# Side-chain swaps in a minibinder against a Catenulispora DUF4440 protein

The site on this DUF4440 domain-containing protein from Catenulispora mixes nonpolar side chains, charged groups and exposed backbone. A binder must cover the nonpolar surface without stranding the polar groups beside it. All structures and binding effects described here come from prediction, not from experiment.

Target sequence: MGSEHPDKSVQAVFKAMSEAWAAPDATEFVACYTDDATVIGPGIYLRGREDISRSMAAAFAGPLKDSSRPHSVQAVRFLPGGTAIVVTRSATILPGEAVASPDRQHLVTWLLTRHDGGWLVEANHMCQA

Starting binder, 63 residues: SSMSDDLKSEVQGIMFAFFAMGLVDSDEDRRAMRRIQELLDADRPEEALEILMELIARQAERQ

Folding the sequences together gives this model.
Amino acid sequence: MGSEHPDKSVQAVFKAMSEAWAAPDATEFVACYTDDATVIGPGIYLRGREDISRSMAAAFAGPLKDSSRPHSVQAVRFLPGGTAIVVTRSATILPGEAVASPDRQHLVTWLLTRHDGGWLVEANHMCQA
Amino acid sequence: SSMSDDLKSEVQGIMFAFFAMGLVDSDEDRRAMRRIQELLDADRPEEALEILMELIARQAERQ
């Protein structure tokens, strides 16, 4: 294996987020984000770890209970200064489904920054695919 | 946490869940989501909840 960073990869962030979602564990979920991270989608603007954690805890206790959210990485671009731009196709799988309905597919752009121990989400922006 | 912060988090969590579940799919729904967020930003979460309840009712009618 010839990777310069074999212990750390962009894929690990998405795996950790998916596992936290399925658990569900809002604390582990927000640990994937930087302190001032933003989450943006249509009508959604979460700002900072506290906002993200509390909002996701509410979602996990309610409508997202027993759901899962896999991420399919479409592109990764590494930029100077320890930054990566990632595009995923992401969709929530609801209880009783084997796969998510096609109309729940999202395209998501992620901005990741490099820290000790790996990559963290600095921002994401989601739209319907 | 304050009662206002708890309500904001509940409203935002439900909004996120609706988006994640593909339930925000019309221009009317998107306008409602925008208005809810504006009210949350203005520290008016009770008014935001009223609009969220209207959105929930519209989703129930589509079932």

The binder initially meets the target mainly through its first helix, with a salt bridge from the second. Each candidate is built on, and compared with, the best design so far.

## 1. F19→Y/M33→T

F19→Y/M33→T reads as a predicted gain for binding. Binder Y19 keeps the phenylalanine's contacts with target P42, I44, H106, M126 and C127, and forms a hydrogen bond to the backbone of target Q128, while the backbone bond to H106 drops out. Tyrosine plausibly suits a nonpolar patch with a polar edge. Binder T33 settles against target P42, which methionine only grazes, and binder Q12 gains a bond to the target G43 backbone. Both swaps are carried forward, though neither can be credited alone.

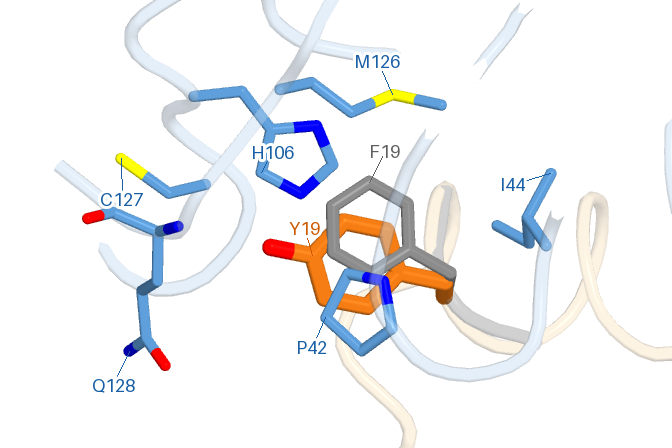
F19→Y with target P42, I44, H106, M126, C127 and Q128; the old side chain is gray, the new one orange and the target's residues blue. In every panel, a dashed line is a polar contact in that particular model; only those that persist from model to model count as bonds in the text.

## 2. G22→E/T33→M

If G22→E/T33→M is applied, binding is expected to go down. Binder E22 reaches target R104, H106 and M126 and hydrogen-bonds to H106 and Q128, while binder M33 lies against target G43 and I44. However, the pose shifts, and binder Q12 loses its bonds to the backbone of target G43 and Y45. The new contacts may not repay that displacement.

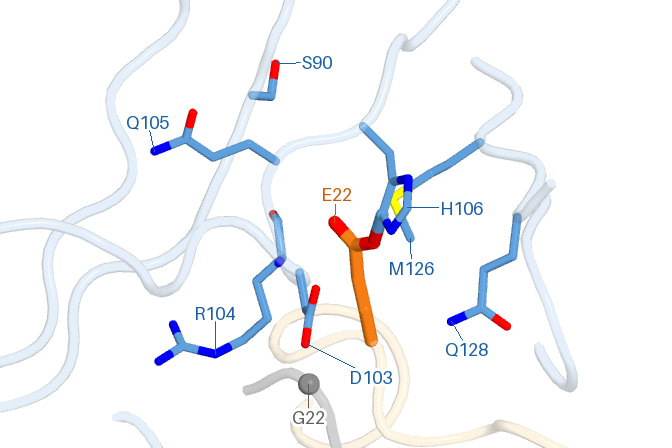
G22→E with target R104, H106, M126 and Q128.

## 3. Q12→I

Following Q12→I, the modelled complex is much less stable. Isoleucine keeps the contact with target L46 and adds S55, but its hydrocarbon side chain cannot replace glutamine's hydrogen bonds to the backbone of target G43 and Y45. Leaving that backbone without a partner is the likely cost.

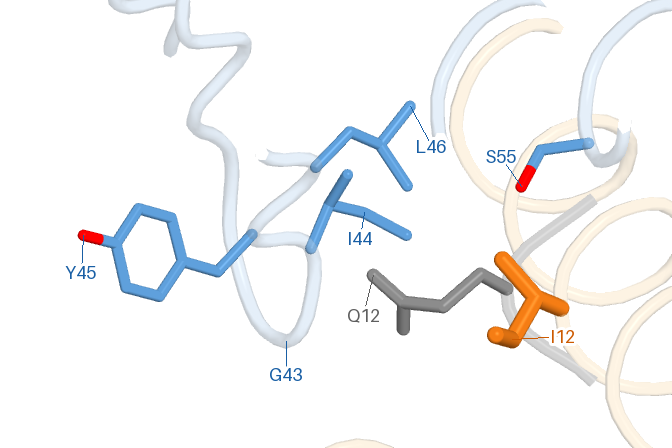
Q12→I with target G43, Y45, L46 and S55.

## 4. D5→E/Q12→M

D5→E/Q12→M amounts to a predicted loss for binding. Binder E5 gains a backbone hydrogen bond with target R54. Binder M12, like isoleucine, touches target L46 and S55 and gives up the glutamine's bonds. This agrees with a preference for a polar group at position 12, although the swap is not isolated here.

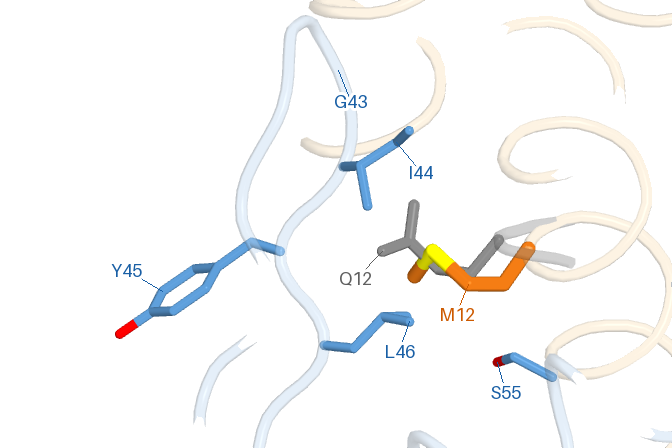
Q12→M with target G43, Y45, L46 and S55.

## 5. M15→R/M21→L

With M15→R/M21→L applied, binding is predicted to fall. Binder L21 covers the same target P63, L64 and L94 as methionine. Binder R15 hydrogen-bonds to the target G43 backbone, while binder Q12 leaves G43 and Y45 for target D51 and S55. Arginine may be displacing the glutamine from a better arrangement.

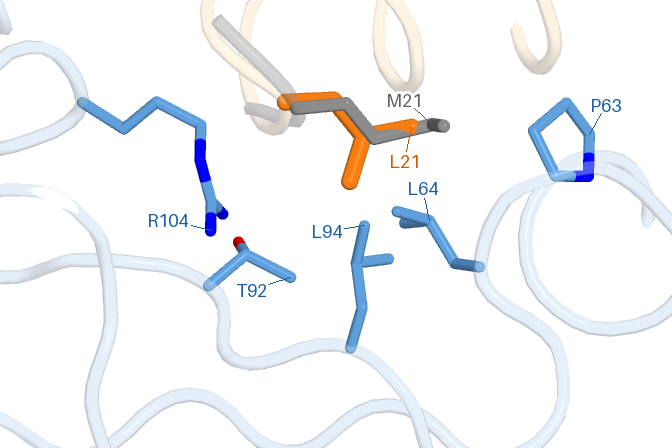
M21→L with target P63, L64 and L94.

## 6. S9→N/F16→G/A20→G/M21→Q

After S9→N/F16→G/A20→G/M21→Q, the complex is computed to be far less stable, and the binder cannot be placed reliably. The swaps remove the ring of binder F16, which sits among target W21, I44, M56, L64 and M126, and make position 21 polar beside a nonpolar target loop. Glycines also tend to loosen a helix. The damage cannot be assigned to any one swap.

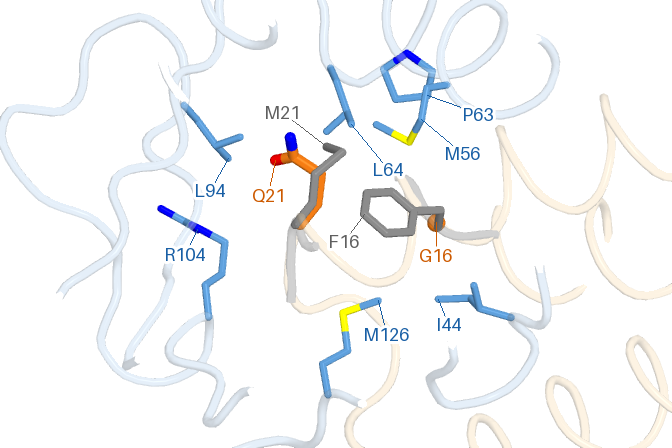
F16→G and M21→Q, laid onto the earlier design's pose, with target I44, M56, P63, L64, L94 and M126.

## 7. K8→R

K8→R counts as a predicted gain for binding. Binder K8 lies near the like charge of target R47 with no compensating bond. Arginine remains near R47, but forms a salt bridge with target D51 and a hydrogen bond to the target Y45 backbone. Its longer reach and broad guanidinium group probably explain the benefit, which comes despite the loss of the bridge between binder D41 and target R47. R8 is carried forward.

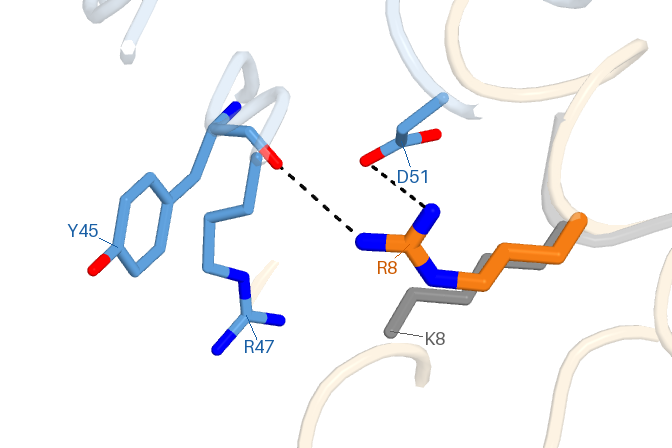
K8→R with target Y45, R47 and D51.

## 8. F16→W

If F16→W is applied, binding is expected to drop sharply. Tryptophan keeps target I44, M56 and M126 and reaches F29, V39 and L46, but loses W21 and L64. Binder F18 also comes away from target P63. The larger ring appears to need a different seat in the pocket, at the expense of contact with the target loop.

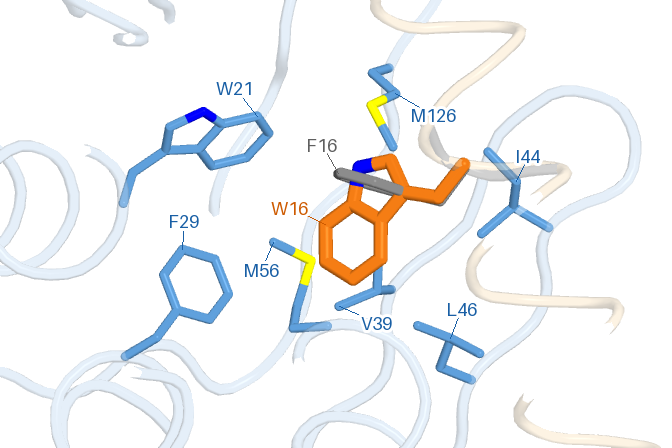
F16→W with target W21, F29, V39, I44, L46, M56 and M126.

## 9. M15→L

Following M15→L, the modelled complex is about equally stable. Leucine stays against target G43 and adds I44, while binder A17 picks up target A59. These nonpolar side chains seem interchangeable here, and M15 stays.

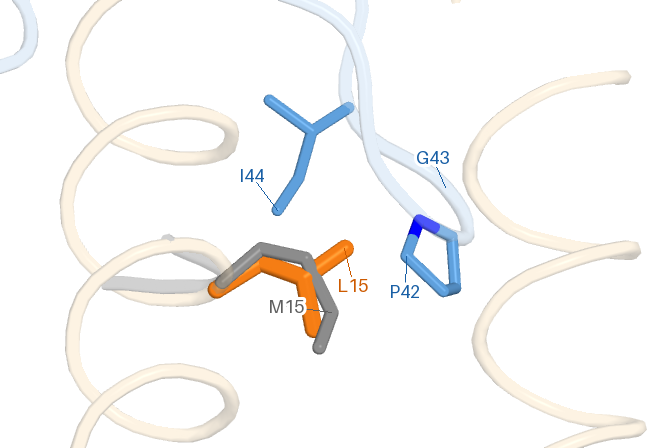
M15→L with target P42, G43 and I44.

## 10. E10→K/F16→M

E10→K/F16→M comes out as a predicted loss for binding. Binder position 10 only brushes target A58 with either charge. Binder M16 retains target I44, M56 and M126 but, like tryptophan, misses W21 and L64, and binder M15 and F18 lose contacts too. Poorer filling of the pocket is one possible cause, though the charge reversal may contribute.

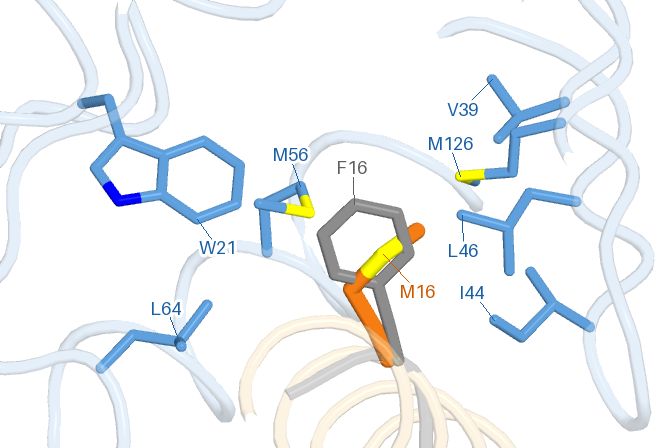
F16→M with target W21, I44, M56, L64 and M126.

## 11. I14→V/G22→P

With I14→V/G22→P applied, predicted binding falls steeply, and no dependable pose emerges. Valine shortens a binder side chain that rests on target P63. Proline restricts the backbone just after the first helix, where binder G22 skims target R104. Lost flexibility in that loop is a plausible cause, but the swaps are not separated.

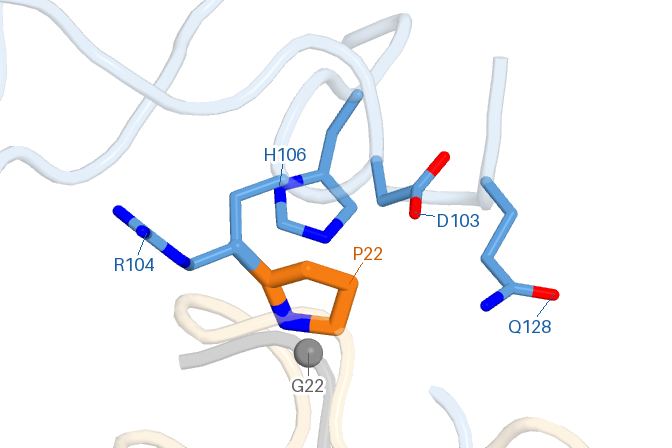
G22→P with target D103, R104, H106 and Q128.

## 12. F16→E

After F16→E, the complex is predicted to be far less stable, with no trustworthy placement of the binder. A carboxylate in the ring's position would face target I44, M56, L64 and M126, which offer no countercharge to repay the cost of shedding water.

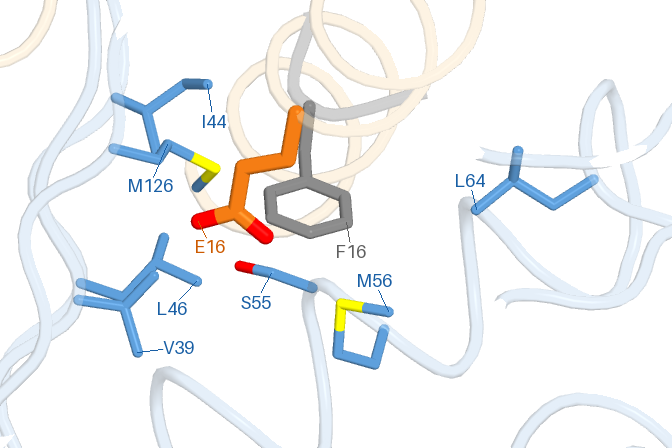
F16→E, laid onto the earlier design's pose, with target I44, M56, L64 and M126.

## 13. E10→D/F16→N

E10→D/F16→N registers as a large predicted loss for binding, again without a settled pose. Binder E10 has little target contact to lose, whereas asparagine gives up the ring at position 16. Both new residues also favor helices less than those they replace, so the cause may lie partly within the binder.

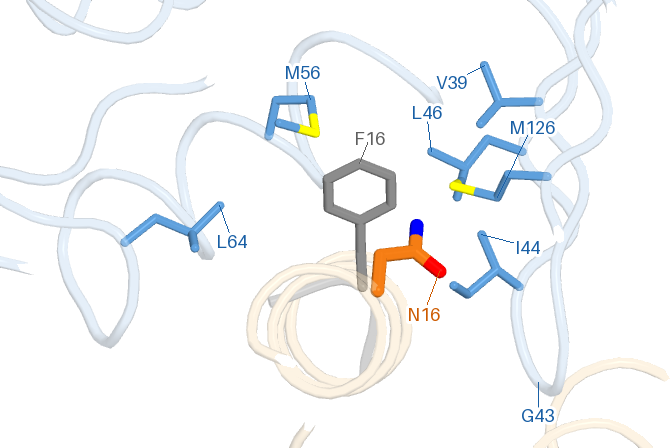
F16→N, laid onto the earlier design's pose, with target I44, M56, L64 and M126.

## 14. F18→Y/M21→L

If F18→Y/M21→L is applied, binding is expected to go up. Binder Y18 rests on target P63 as phenylalanine does. Binder L21 keeps target P63, L64 and L94 and extends to R104. These small differences do not clearly explain the gain, and leucine also appears in the weaker candidate 5, with a different partner swap. Both swaps are carried forward.

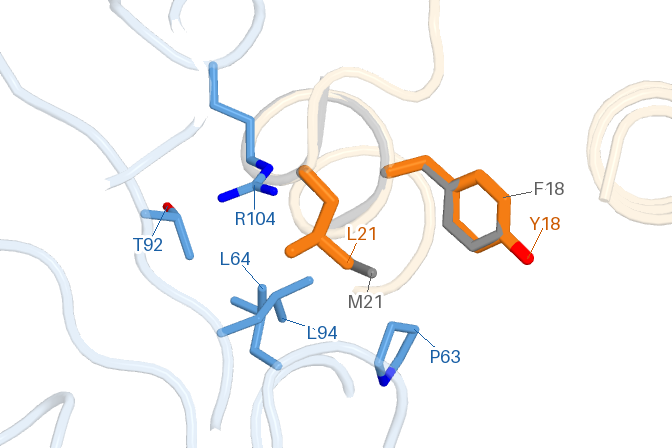
M21→L and F18→Y with target P63, L64, L94 and R104.

## 15. S9→A/M15→K/T33→M/R34→Y

Following S9→A/M15→K/T33→M/R34→Y, the modelled complex is more stable. Binder A9 stays against target R54 without the backbone bond to S55. Binder K15 hydrogen-bonds to the target G43 backbone as binder Q12 lets go of it; unlike in candidate 5, Q12 keeps its bond to target Y45. Binder R8 and Y19 lose bonds to target Y45 and H106, respectively.

On the second helix, binder M33 moves onto target I44, Y34 covers target P42 and G43 where arginine has no lasting contact, and Q37 meets target Y45. This broader coverage may outweigh the lost bonds. All the swaps are carried forward as a set.

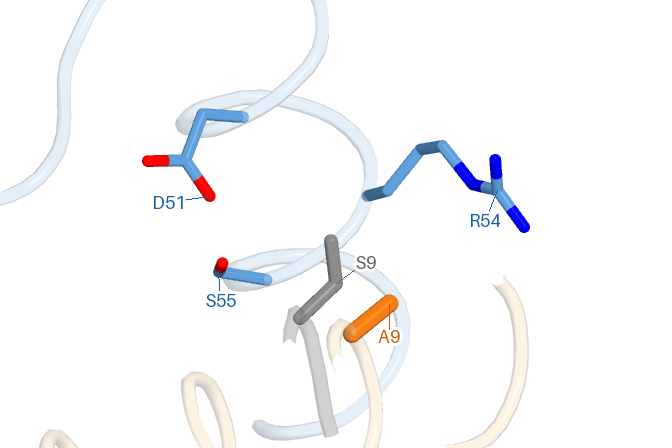
S9→A with target D51, R54 and S55.

## 16. F16→Q

F16→Q is, by prediction, close to a non-event for binding. Glutamine gives up the ring's close fit and only grazes target V39, I44, L46, S55 and M56, so the contacts do not explain the tolerance. Being neutral and helix-compatible may help, as may the larger interface now provided by the second helix, but neither idea is tested. F16 stays.

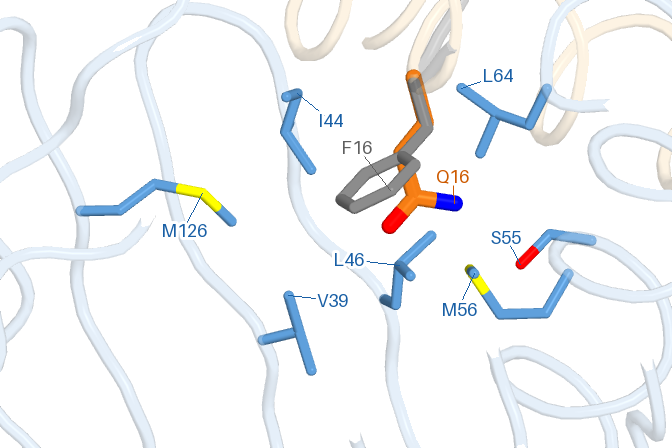
F16→Q with target V39, I44, L46, S55 and M56.

## 17. K15→Y/L21→F

With K15→Y/L21→F applied, binding is predicted to go down sharply, and the binder's position becomes uncertain. Tyrosine removes the amine that bonds to the target G43 backbone, and phenylalanine adds bulk where leucine fits against target P63, L64 and L94. Either ring could crowd the interface.

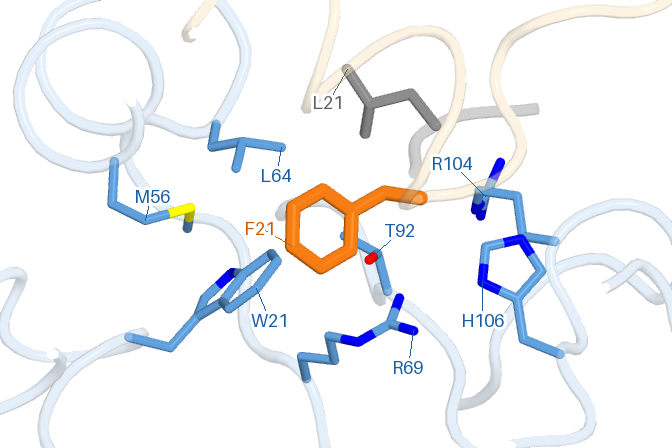
L21→F, laid onto the earlier design's pose, with target W21, L64, T92 and R104.

## 18. A17→S

After A17→S, the computed complex is about as stable as before. Serine touches target P63 and L64 as alanine does, although binder Y18 slips off P63. There seems to be room for a hydroxyl but no partner to reward it, and A17 stays.

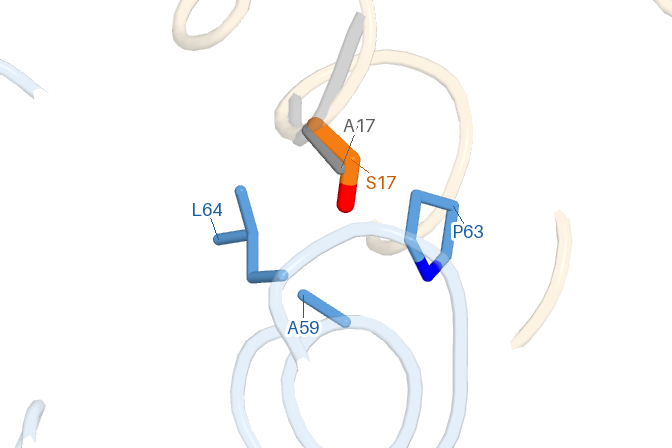
A17→S with target A59, P63 and L64.

## 19. K15→F/A20→S

K15→F/A20→S is a predicted loss for binding. Binder F15 lies against target G43 and I44, and binder Q12 regains its bond to G43, but binder M33 and Y34 lose their contacts with this stretch. The ring may be taking the second helix's place. Binder S20 also lacks alanine's backbone bond to target T92, so either swap could contribute.

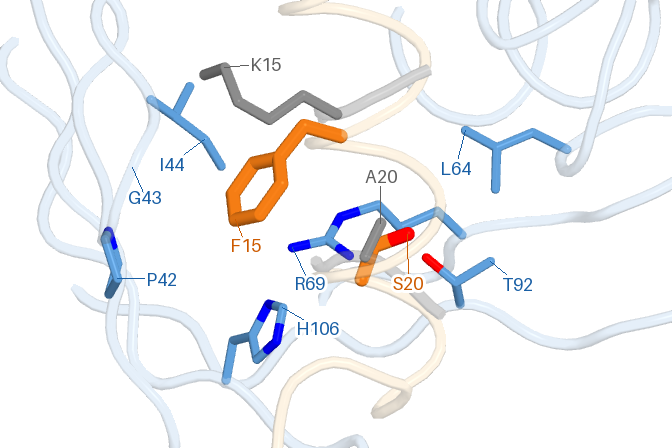
K15→F and A20→S with target P42, G43, I44 and T92.

## The final design

Candidate 15 is the best overall, with a confidently modelled interface and predicted binding far better than at the start. It carries K8→R/S9→A/M15→K/F18→Y/F19→Y/M21→L/R34→Y, with position 33 back to methionine.

Final sequence: SSMSDDLRAEVQGIKFAYYALGLVDSDEDRRAMYRIQELLDADRPEEALEILMELIARQAERQ

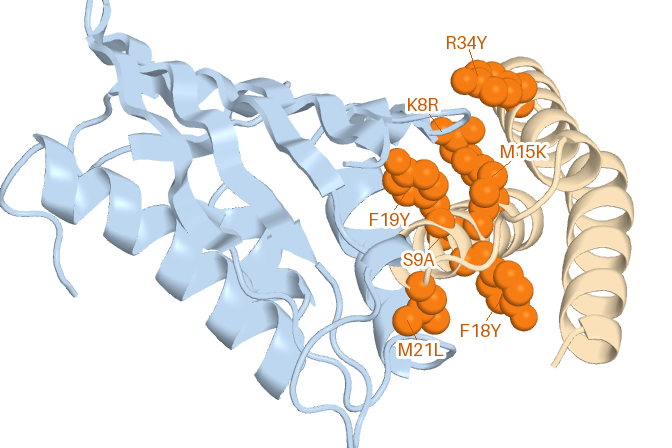
The whole final complex, with the target pale blue, the binder pale orange and the side chains that differ from the start as orange spheres.

## What this target wants from a binder

The predictions favor a first helix with a nonpolar center and polar flanks. Binder F16 suits the pocket formed by target W21, I44, M56, L64 and M126. Tryptophan and glutamate are strongly disfavored there, although the tolerance of glutamine in the final design shows that a ring is not always required.

The single swaps favor glutamine at binder position 12, bonding to the target backbone at Y45, and arginine at position 8, pairing with target D51. Binder D6 and D41 provide further salt bridges to target R54 and R47.

Other preferences rest largely on combined swaps. They point to tyrosine at binder position 19, between target P42, H106 and Q128, and to binder I14, a small residue at 17, Y18 and L21 along target P63 and L64. They also favor binder K15 bonding to the target G43 backbone while M33, Y34 and Q37 cover target P42 through Y45.

The predictions argue against a nonpolar residue at binder position 12. Less conclusively, they disfavor aromatic rings at 15 and 21, glycines in the first helix, and replacing A20 or G22. Added contacts are no guarantee of better predicted binding when they displace existing ones.